The starting design is a 67-residue helical minibinder, and its target is the ATPase component of an ABC-type branched-chain amino acid transport system.

Target sequence: MSTESNLSARSDPQSNDTPLLEMRDVVAGYGNTTVLHDINIGVEDGQIACLIGPNGSGKSTLMKSIYGFADVKAGTITLNDKNITGRSPQENLTAGMSYVLQDASVFPGMTVHENMLMGGYVFNDDDRAARRAEELYDEFRILGDIRNQNAGTLSGGQRRLLELARALMVDPEIMMLDEPSIGLEPRFIEDVFDRIKQLNDLGTTILLVEQNAQKGLSVADRGFVLASGEIKFTGTGTELLNNNDIGRLYLGG

Starting design: SNEDSIYFFLMRFLVIVEENNFSKSKLRKMKRDAEKILKDLKKEGVSDEVIDLIEEILEVLEEKLKE

A model of the two together, with the target as the first chain:
């Protein structure tokens, strides 16, 4: 058995054997209320991970516990080998995370370009934000074409693309997407998920929460099924899509 | 609609303003943006909590502009 020599090689691994984002035995909630019960998940660098589950299962609380908006009562959360457990949202904004929530955060009385540049406020160099925005307009051509329009004129799909692009201004280590397809007409859902896949193909690590299990799992490398505050199943996106028992028991379908 | 996305964005904005030393020119740009945001939020009729947060951002920007 060659395991002993391989174990010696593996006993000093590079950082890519450790999840980029990991939750270990996490218990979380709000005040006296516990929503999450002993959560264990890991997101590998360069991966799309998708968290699915019914409404009320704790999906948003899981995302908020990572960012510091929920009360982590036990367990640990690490990002890029740094313990971020229980850190304030303020501390976590510099930890290389971007969080795109399900509702629009674009400001309709401001232009597309004004909204985009706000994503780069952290840059001290005025020209650096402008250069980054131009790079993103090359990736998001439609946004560049309409950069001088007020964001209030955007379709729901265009608004979602602006939110994604703005979140990329700081070149985050991980993007956390909370139901990016909710409320979109079917023609825009494909565009959003195509863009998510393209971002991941360029190296962006993504943790995605989706009610649309078909779409979320179809783009995912890993899936996690959350029910009643507990991870009930894990697997590849394909494995979970092909498991009829998960669809019937936990996803209403 | 959900105000959480706006609230989360504004928290980021506040932290960025508080934790960094920006030029007066950039602080003035941020103040103009915050004023436009406040106008949009008042038109939308968001909660007092969200209004208080953007007003806090404006207060911090004004304080930093006096330094």
């Amino acid at each position: 058995m060659s395991t002993e020599s391989n174990l010696s090689a593996r006993s000093d691994p590079q950082s890519n054997d450790t999840p980029l984002l990991e939750m270990r035995d996490v218990v979380a909630g709000y005040g006296n209320t516990t929503v999450l019960h002993d959560i264990n998940i890991g997101v590998e660098d360069g991966q799309i991970a998708c968290l699915i589950g019914p409404n009320g299962s704790g999906k948003s609380t899981l995302m908020k516990s990572i960012y510091g908006f929920a009360d982590v009562k036990a367990g640990t959360i690490t990002l890029n080998d740094k313990n971020i457990t229980g850190r304030s949202p303020q501390e976590n904004l510099t930890a290389g995370m971007s969080y795109v929530l399900q509702d629009a955060s674009v400001f309709p009385g401001m232009t597309v370009h004004e909204n985009m540049l706000m994503g780069g406020y952290v840059f001290n160099d005025d020209d650096r934000a402008a250069r980054r925005a131009e790079e993103l307009y090359d990736e998001f051509r439609i946004l560049g074409d309409i950069r001088n329009q007020n964001a209030g004129t955007l379709s729901g799909g265009q608004r979602r693309l602006l939110e994604l692009a703005r979140a990329l201004m700081v070149d985050p280590e991980i993007m956390m997407l909370d139901e990016p397809s909710i409320g979109l007409e079917p023609r825009f859902i494909e565009d959003v998920f195509d863009r998510i896949k393209q971002l991941n193909d360029l190296g962006t690590t993504i943790l995605l929460v989706e009610q649309n299990a078909q779409k979320g799992l179809s783009v995912a490398d890993r899936g996690f099924v959350l029910a009643s505050g507990e991870i009930k199943f894990t697997g590849t996106g394909t494995e979970l899509l092909n498991n009829n028992d998960i669809g019937r028991l936990y996803l209403g379908g | 609609s959900n105000e959480d996305s706006i609230y989360f964005f504004l928290m980021r904005f506040l932290v960025i303003v508080e934790e960094n030393n920006f030029s007066k020119s950039k602080l003035r740009k941020m103040k103009r943006d915050a004023e436009k945001i406040l106008k949009d939020l008042k038109k939308e009729g968001v909660s007092d909590e969200v209004i208080d947060l953007i007003e806090e951002i404006l207060e911090v920007l004004e304080e930093k502009l006096k330094e």

All structures and outcomes here are computed, so every statement about binding rests on a prediction rather than a measurement. Binder residues discussed are numbered below 60 and target residues above 60.

The binder's first helix runs from the target's K64 and D103 past F69 and L101 to Y121 and V122, presenting F8, F9, F13 and I16. Its second helix lies along the target's F107, M110 and Y121, with K36 forming a salt bridge to E114.

## Mutant 1: positions 8, 22 and 30

The F8->V + F22->L + M30->L variant is predicted to show much weaker binding than the starting design. Valine keeps the target's F69 and L101 but no longer reaches Y99, while the new leucines keep their predecessors' partners, N124 and Y121. Smaller side chains may fill the interface less well, but the contacts hardly explain so large a drop.

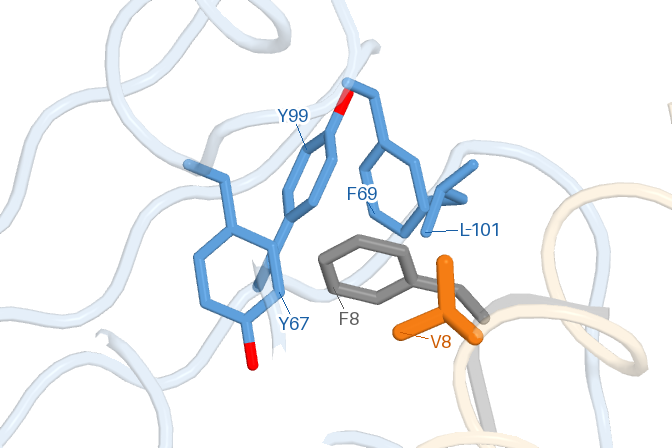
F8->V beside the target's F69, Y99 and L101, with the old side chain gray, the new one orange and target residues blue. Throughout, dashed lines are the polar contacts of just the one model drawn; the discussion ignores those that don't recur across predictions.

## Mutant 2: positions 12 and 15

R12->K + V15->I is predicted to make the binder hold the target no differently. Both changes conserve chemistry and partners: lysine still lies against the target's L93, and isoleucine against Q90 and L93. The starting design remains the running best.

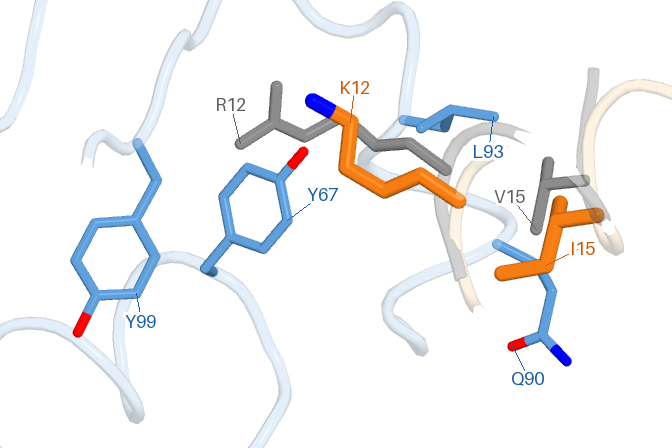
R12->K + V15->I near the target's Q90 and L93.

## Mutant 3: positions 15 and 30

For predicted binding, V15->G + M30->L is beneficial. Glycine gives up valine's packing on the target's L93 and only grazes Q90, while leucine takes over methionine's place on Y121. The binder's I16 and E19 now meet Q90, and I37 reaches M118, though N2, F9 and D40 shed some packing. Removing bulk may let the helix settle differently, but neither change is tested alone. Both carry forward into the new running best.

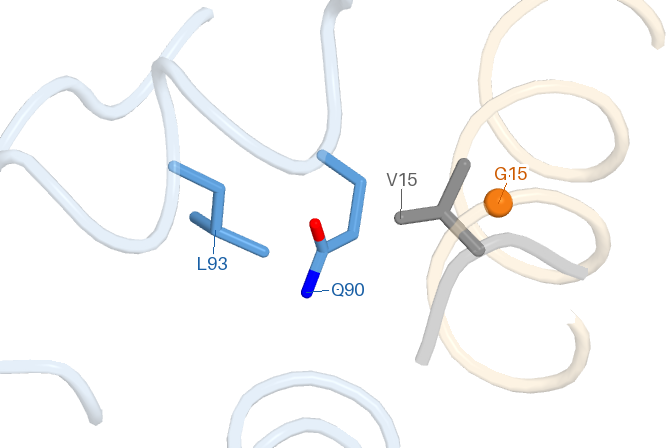
V15->G beside the target's Q90 and L93.

## Mutant 4: positions 8, 13 and 20

F8->R + F13->P + N20->D sends predicted binding far below the running best. The complex cannot be placed with confidence, so the new contacts are unknown. Previously F8 lay against the target's K64, F69 and L101, F13 against Y121, and N20 only brushed Q90. A charge in a largely hydrophobic site and a proline in mid-helix are both plausible causes.

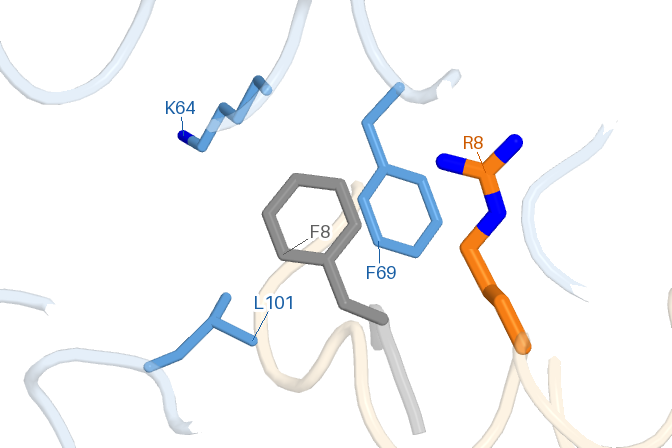
F8->R laid onto the earlier design's pose, near the target's K64, F69 and L101.

## Mutant 5: positions 1, 12 and 22

S1->R + R12->Y + F22->R is expected to leave the interaction about as strong as before. Tyrosine trades arginine's contacts with the target's Y67 and Y99 for packing on L93 and Y121 and hydrogen bonds to the backbone of M118, Y121 and V122. R22 hydrogen-bonds to N124 where phenylalanine packed. However, position 1 loses its backbone bond to D103, and the binder's I16 and E19 leave Q90. Gains and losses may cancel, and nothing is kept.

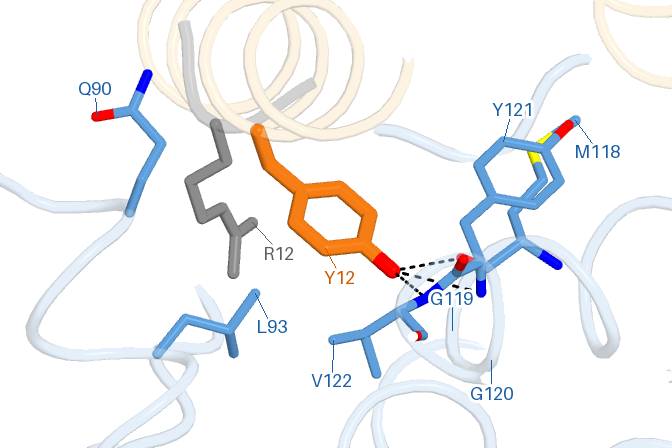
R12->Y among the target's L93, M118, Y121 and V122.

## Mutant 6: positions 4 and 13

For modelled binding, D4->A + F13->V is strongly detrimental. Aspartate was only skimming the target's L101 and D103, and alanine has no lasting contact. Valine still touches Y121, but offers it less surface than an aromatic ring and suits a helix less well. That makes F13->V the likelier cause, though the pair is not separated.

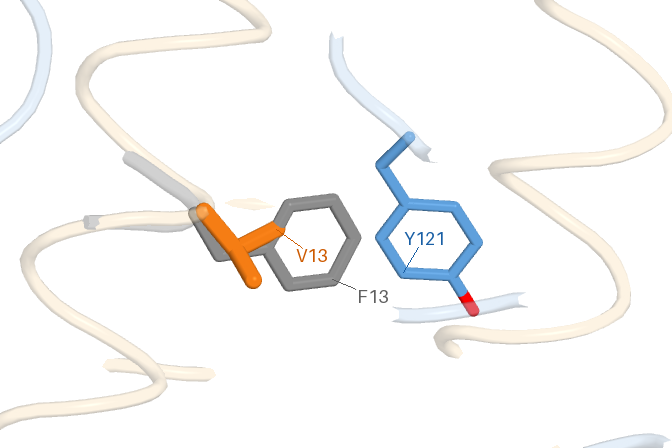
F13->V against the target's Y121.

## Mutant 7: positions 4, 12 and 44

The D4->E + R12->I + E44->M variant is predicted to bind more strongly than the running best. The longer glutamate forms a salt bridge with the target's K64, which aspartate was not making in that design. Isoleucine exchanges arginine's Y67 packing and Y99 backbone bond for packing on F69, P89 and Q90, a largely nonpolar patch that plausibly suits it. Position 44 stays at the fringe of P108. Elsewhere, the binder's I6 gains S105 and E19 hydrogen-bonds to Q90. The credit cannot be divided, and all three changes enter the new running best.

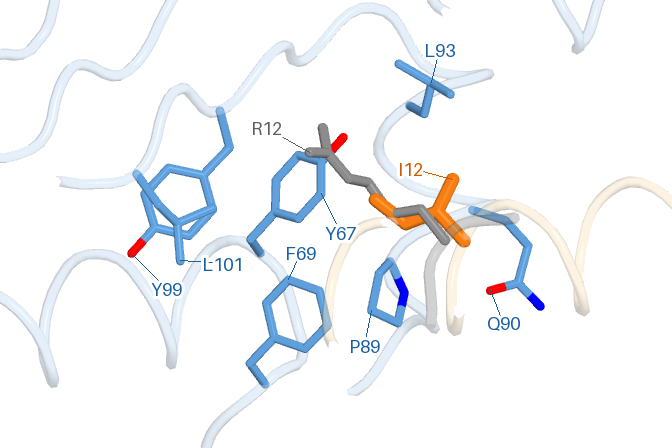
R12->I near the target's F69, P89 and Q90.

## Mutant 8: positions 37 and 41

I37->L + L41->D is predicted to make the design bind worse. Leucine at 37 retains the target's F107, M110 and M118, but aspartate at 41 abandons F107, and the neighboring binder residue D40 loses its bond to the G109 backbone. A carboxylate is probably a poor substitute for leucine beside an aromatic ring.

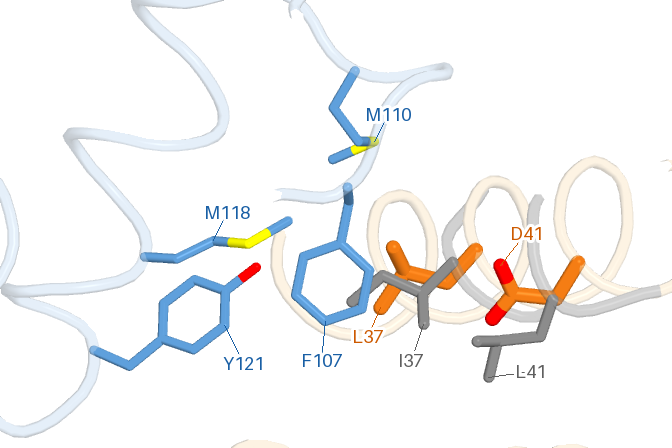
I37->L + L41->D near the target's F107, M110 and M118.

## Mutant 9: positions 36, 40 and 41

For computed binding, K36->Y + D40->N + L41->F is harmful. Tyrosine keeps the target's M110 and bonds to the G109 backbone, but forfeits lysine's salt bridge with E114. Asparagine loses aspartate's own bond to G109. Phenylalanine stays on F107, while the binder's I37 slips off M118. The new bond apparently cannot repay these losses.

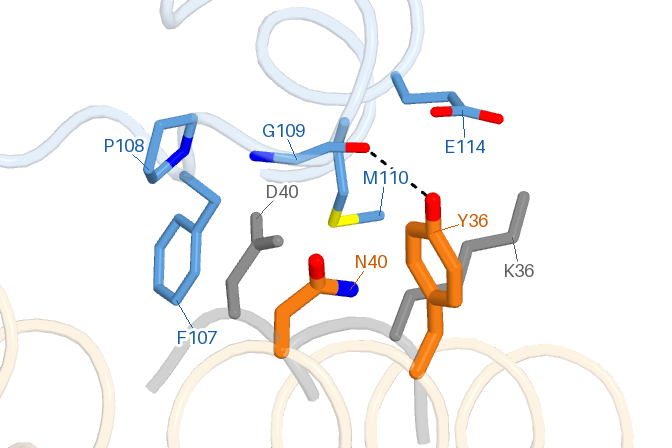
K36->Y + D40->N near the target's G109, M110 and E114.

## Mutant 10: positions 4 and 33

With E4->R + D33->Y, predicted binding is sharply down against the running best. Reversing the charge at 4 removes the salt bridge to the target's K64. Tyrosine at 33 relieves an acid-acid approach to E114 and packs on M110, E114 and M118, but gives up aspartate's hydrogen bond to Y121. The binder's K26 also loses the Y121 backbone. Either change could be responsible.

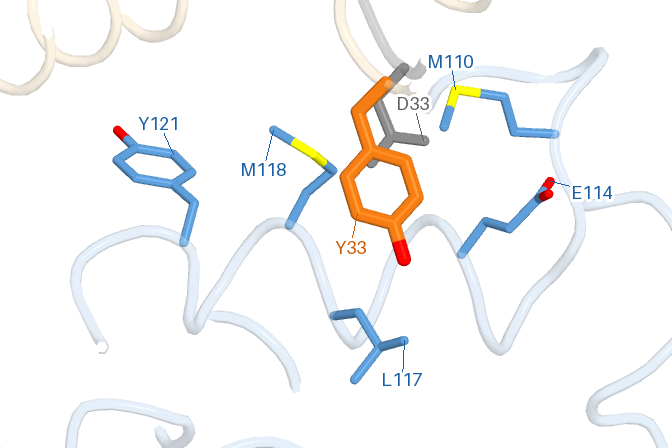
D33->Y among the target's M110, E114, M118 and Y121.

## Mutant 11: positions 29, 50 and 58

The thing to know about K29->R + V50->L + L58->I is that it leaves the predicted interaction essentially unchanged. Arginine forms a salt bridge with the target's D126, which lysine only brushed, and positions 50 and 58, in the third helix, remain away from the target. A bridge at the interface's edge may be worth little when it competes with water. The changes are not kept.

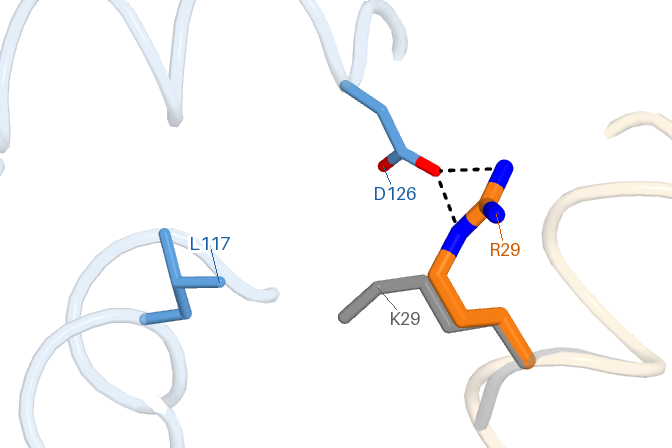
K29->R near the target's L117 and D126.

## Mutant 12: positions 8, 16 and 33

For expected binding, F8->Q + I16->Y + D33->Y is detrimental. Glutamine keeps the target's F69 and gains Y99, but loses K64 and L101. Y16 retains Y121 and V122, adding T94 and a bond to the V122 backbone. With Y33, the hydrogen bonds from binder positions 33 and 26 to Y121 vanish again. That repetition casts suspicion on D33->Y, although a polar residue at 8 may also cost something.

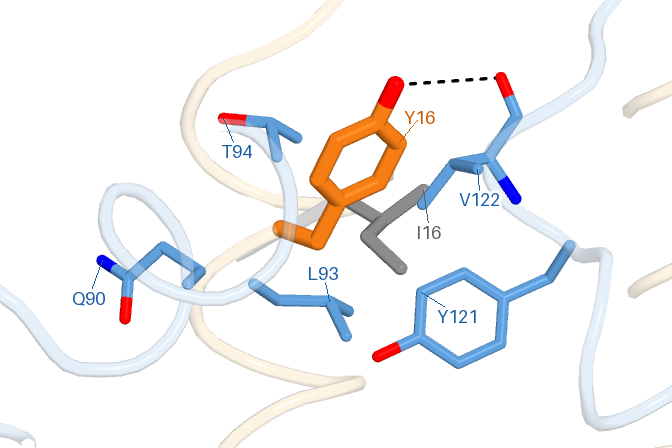
I16->Y near the target's T94, Y121 and V122.

## Mutant 13: positions 5 and 21

The S5->A + N21->G variant is expected to bind on par with the running best. Alanine replaces serine's hydrogen bond to the target's D103 backbone with packing on L101, D103 and S105. Loop position 21 hardly meets N124 either way. The serine's bond appears replaceable, but with no gain the running best stands.

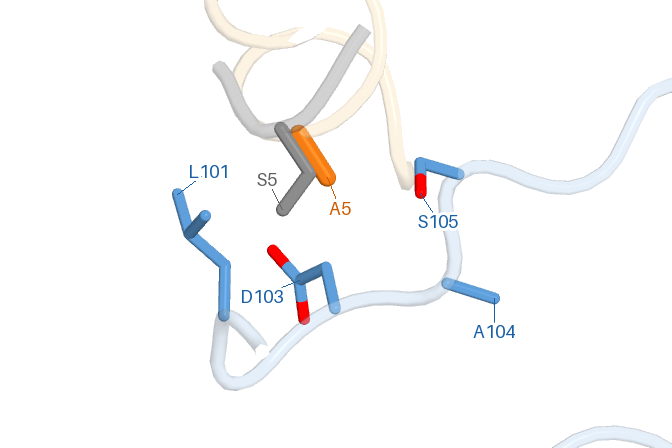
S5->A beside the target's L101, D103 and S105.

## Mutant 14: positions 5, 6 and 16

S5->T + I6->L + I16->M makes the binder a poorer partner in the prediction. Threonine makes the same trade as alanine, packing on the target's L101, D103 and S105, and leucine keeps S105 and F107. Methionine holds V122 but loses Y121. That missing contact may matter, as may fitting a branched side chain at 5.

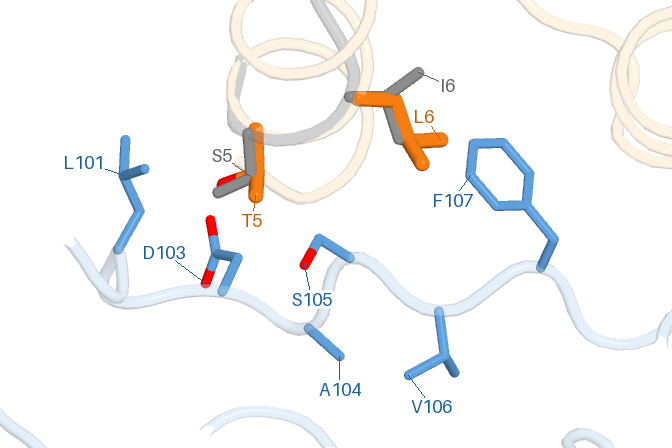
S5->T + I6->L along the target's L101, D103, S105 and F107.

## Mutant 15: positions 5 and 20

For predicted binding, S5->R + N20->Q is harmful. Arginine keeps the bond to the target's D103 backbone and packs on L101 and A104, while glutamine turns a glancing contact into a bond to the V122 backbone. Yet the binder's N2 loses its backbone bond to D103, I6 leaves S105, and K26 loses the Y121 backbone. The bulky arginine may be displacing its neighbors.

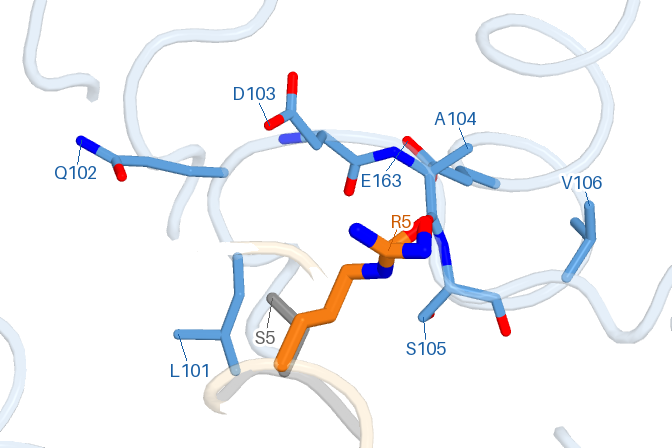
S5->R beside the target's L101, D103 and A104.

## Mutant 16: positions 1 and 8

S1->N + F8->V leaves modelled binding flat against the running best. Asparagine drops the backbone bond to the target's D103. Valine loses K64 but keeps F69 and L101, which also gain contacts from the binder's M11 and E4, respectively. Valine is therefore tolerated here, so the fall in mutant 1 cannot simply be pinned on it. Neither change is kept.

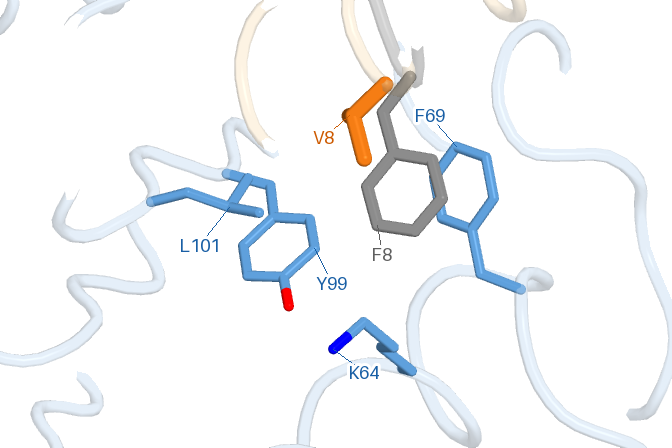
F8->V near the target's K64, F69 and L101.

## Mutant 17: positions 1, 29 and 44

S1->A + K29->R + M44->W is expected neither to strengthen nor to weaken the interaction. Alanine lets go of the target's D103, and arginine again bridges to D126. Tryptophan packs on F107 and P108, where methionine only skirted P108, but the binder's L41 loses F107. The large ring seems to replace a contact rather than add one, and the running best holds.

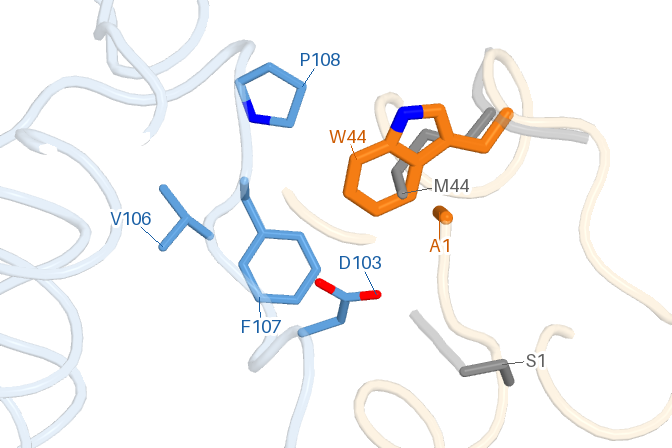
M44->W + S1->A, with the target's F107, P108 and D103.

## Mutant 18: positions 4, 30 and 40

For computed binding, E4->T + L30->F + D40->G is detrimental. Threonine contacts the target's L101 and D103 but gives up the K64 salt bridge. Phenylalanine stays on Y121, and glycine loses both the packing and the hydrogen bond to G109. Removing polar anchors from both helices probably contributes, and glycine may also loosen the second helix.

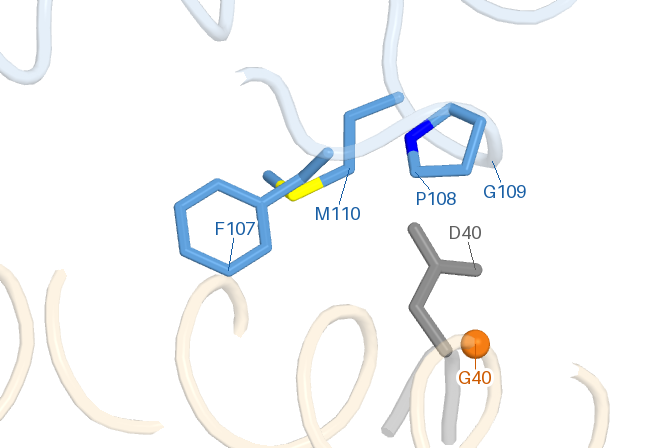
D40->G beside the target's P108, G109 and M110.

## The resulting design

The overall best is mutant 7, which differs from the start by D4->E + R12->I + V15->G + M30->L + E44->M. It is predicted to bind far better than the starting design, with a confidently modelled interface.

Final design: SNEESIYFFLMIFLGIVEENNFSKSKLRKLKRDAEKILKDLKKMGVSDEVIDLIEEILEVLEEKLKE

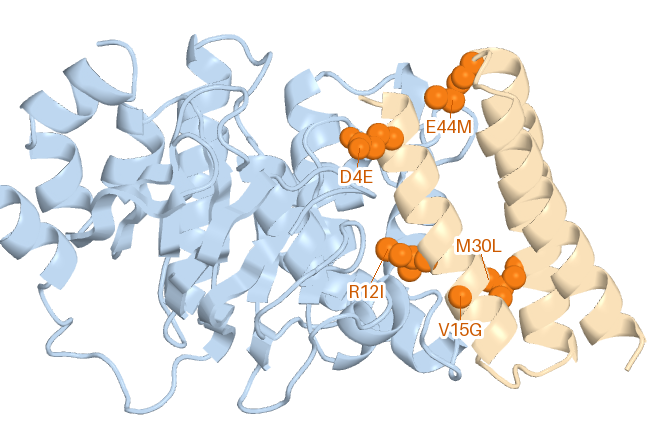
The whole final complex, with the target pale blue, the binder pale orange and side chains that differ from the start as orange spheres.

## What this target wants

The predictions favor hydrophobic packing from both helices, though every position was changed in company with others. On the first helix, they favor F8 (or valine, in the later background) on the target's F69 and L101, I12 on F69 and P89, and F13 and I16 on Y121, with glycine leaving room at 15. F9, never varied, spans F107, M118 and Y121. On the second, they favor L30 on Y121, and I37 and L41 on F107.

Around this core, the favored polar anchors are the binder's E4 to K64, D33 and K26 to Y121, K36 to E114, and D40 to the G109 backbone. At position 5, the predictions favor serine or alanine. Position 1 is tolerant, and extra contacts from 29 or 44 bring no evident predicted gain.

The predictions argue against polar or charged residues at 8 and 41, proline or valine at 13, larger side chains at 5, tyrosine at 33, and trading the charged anchors for packing.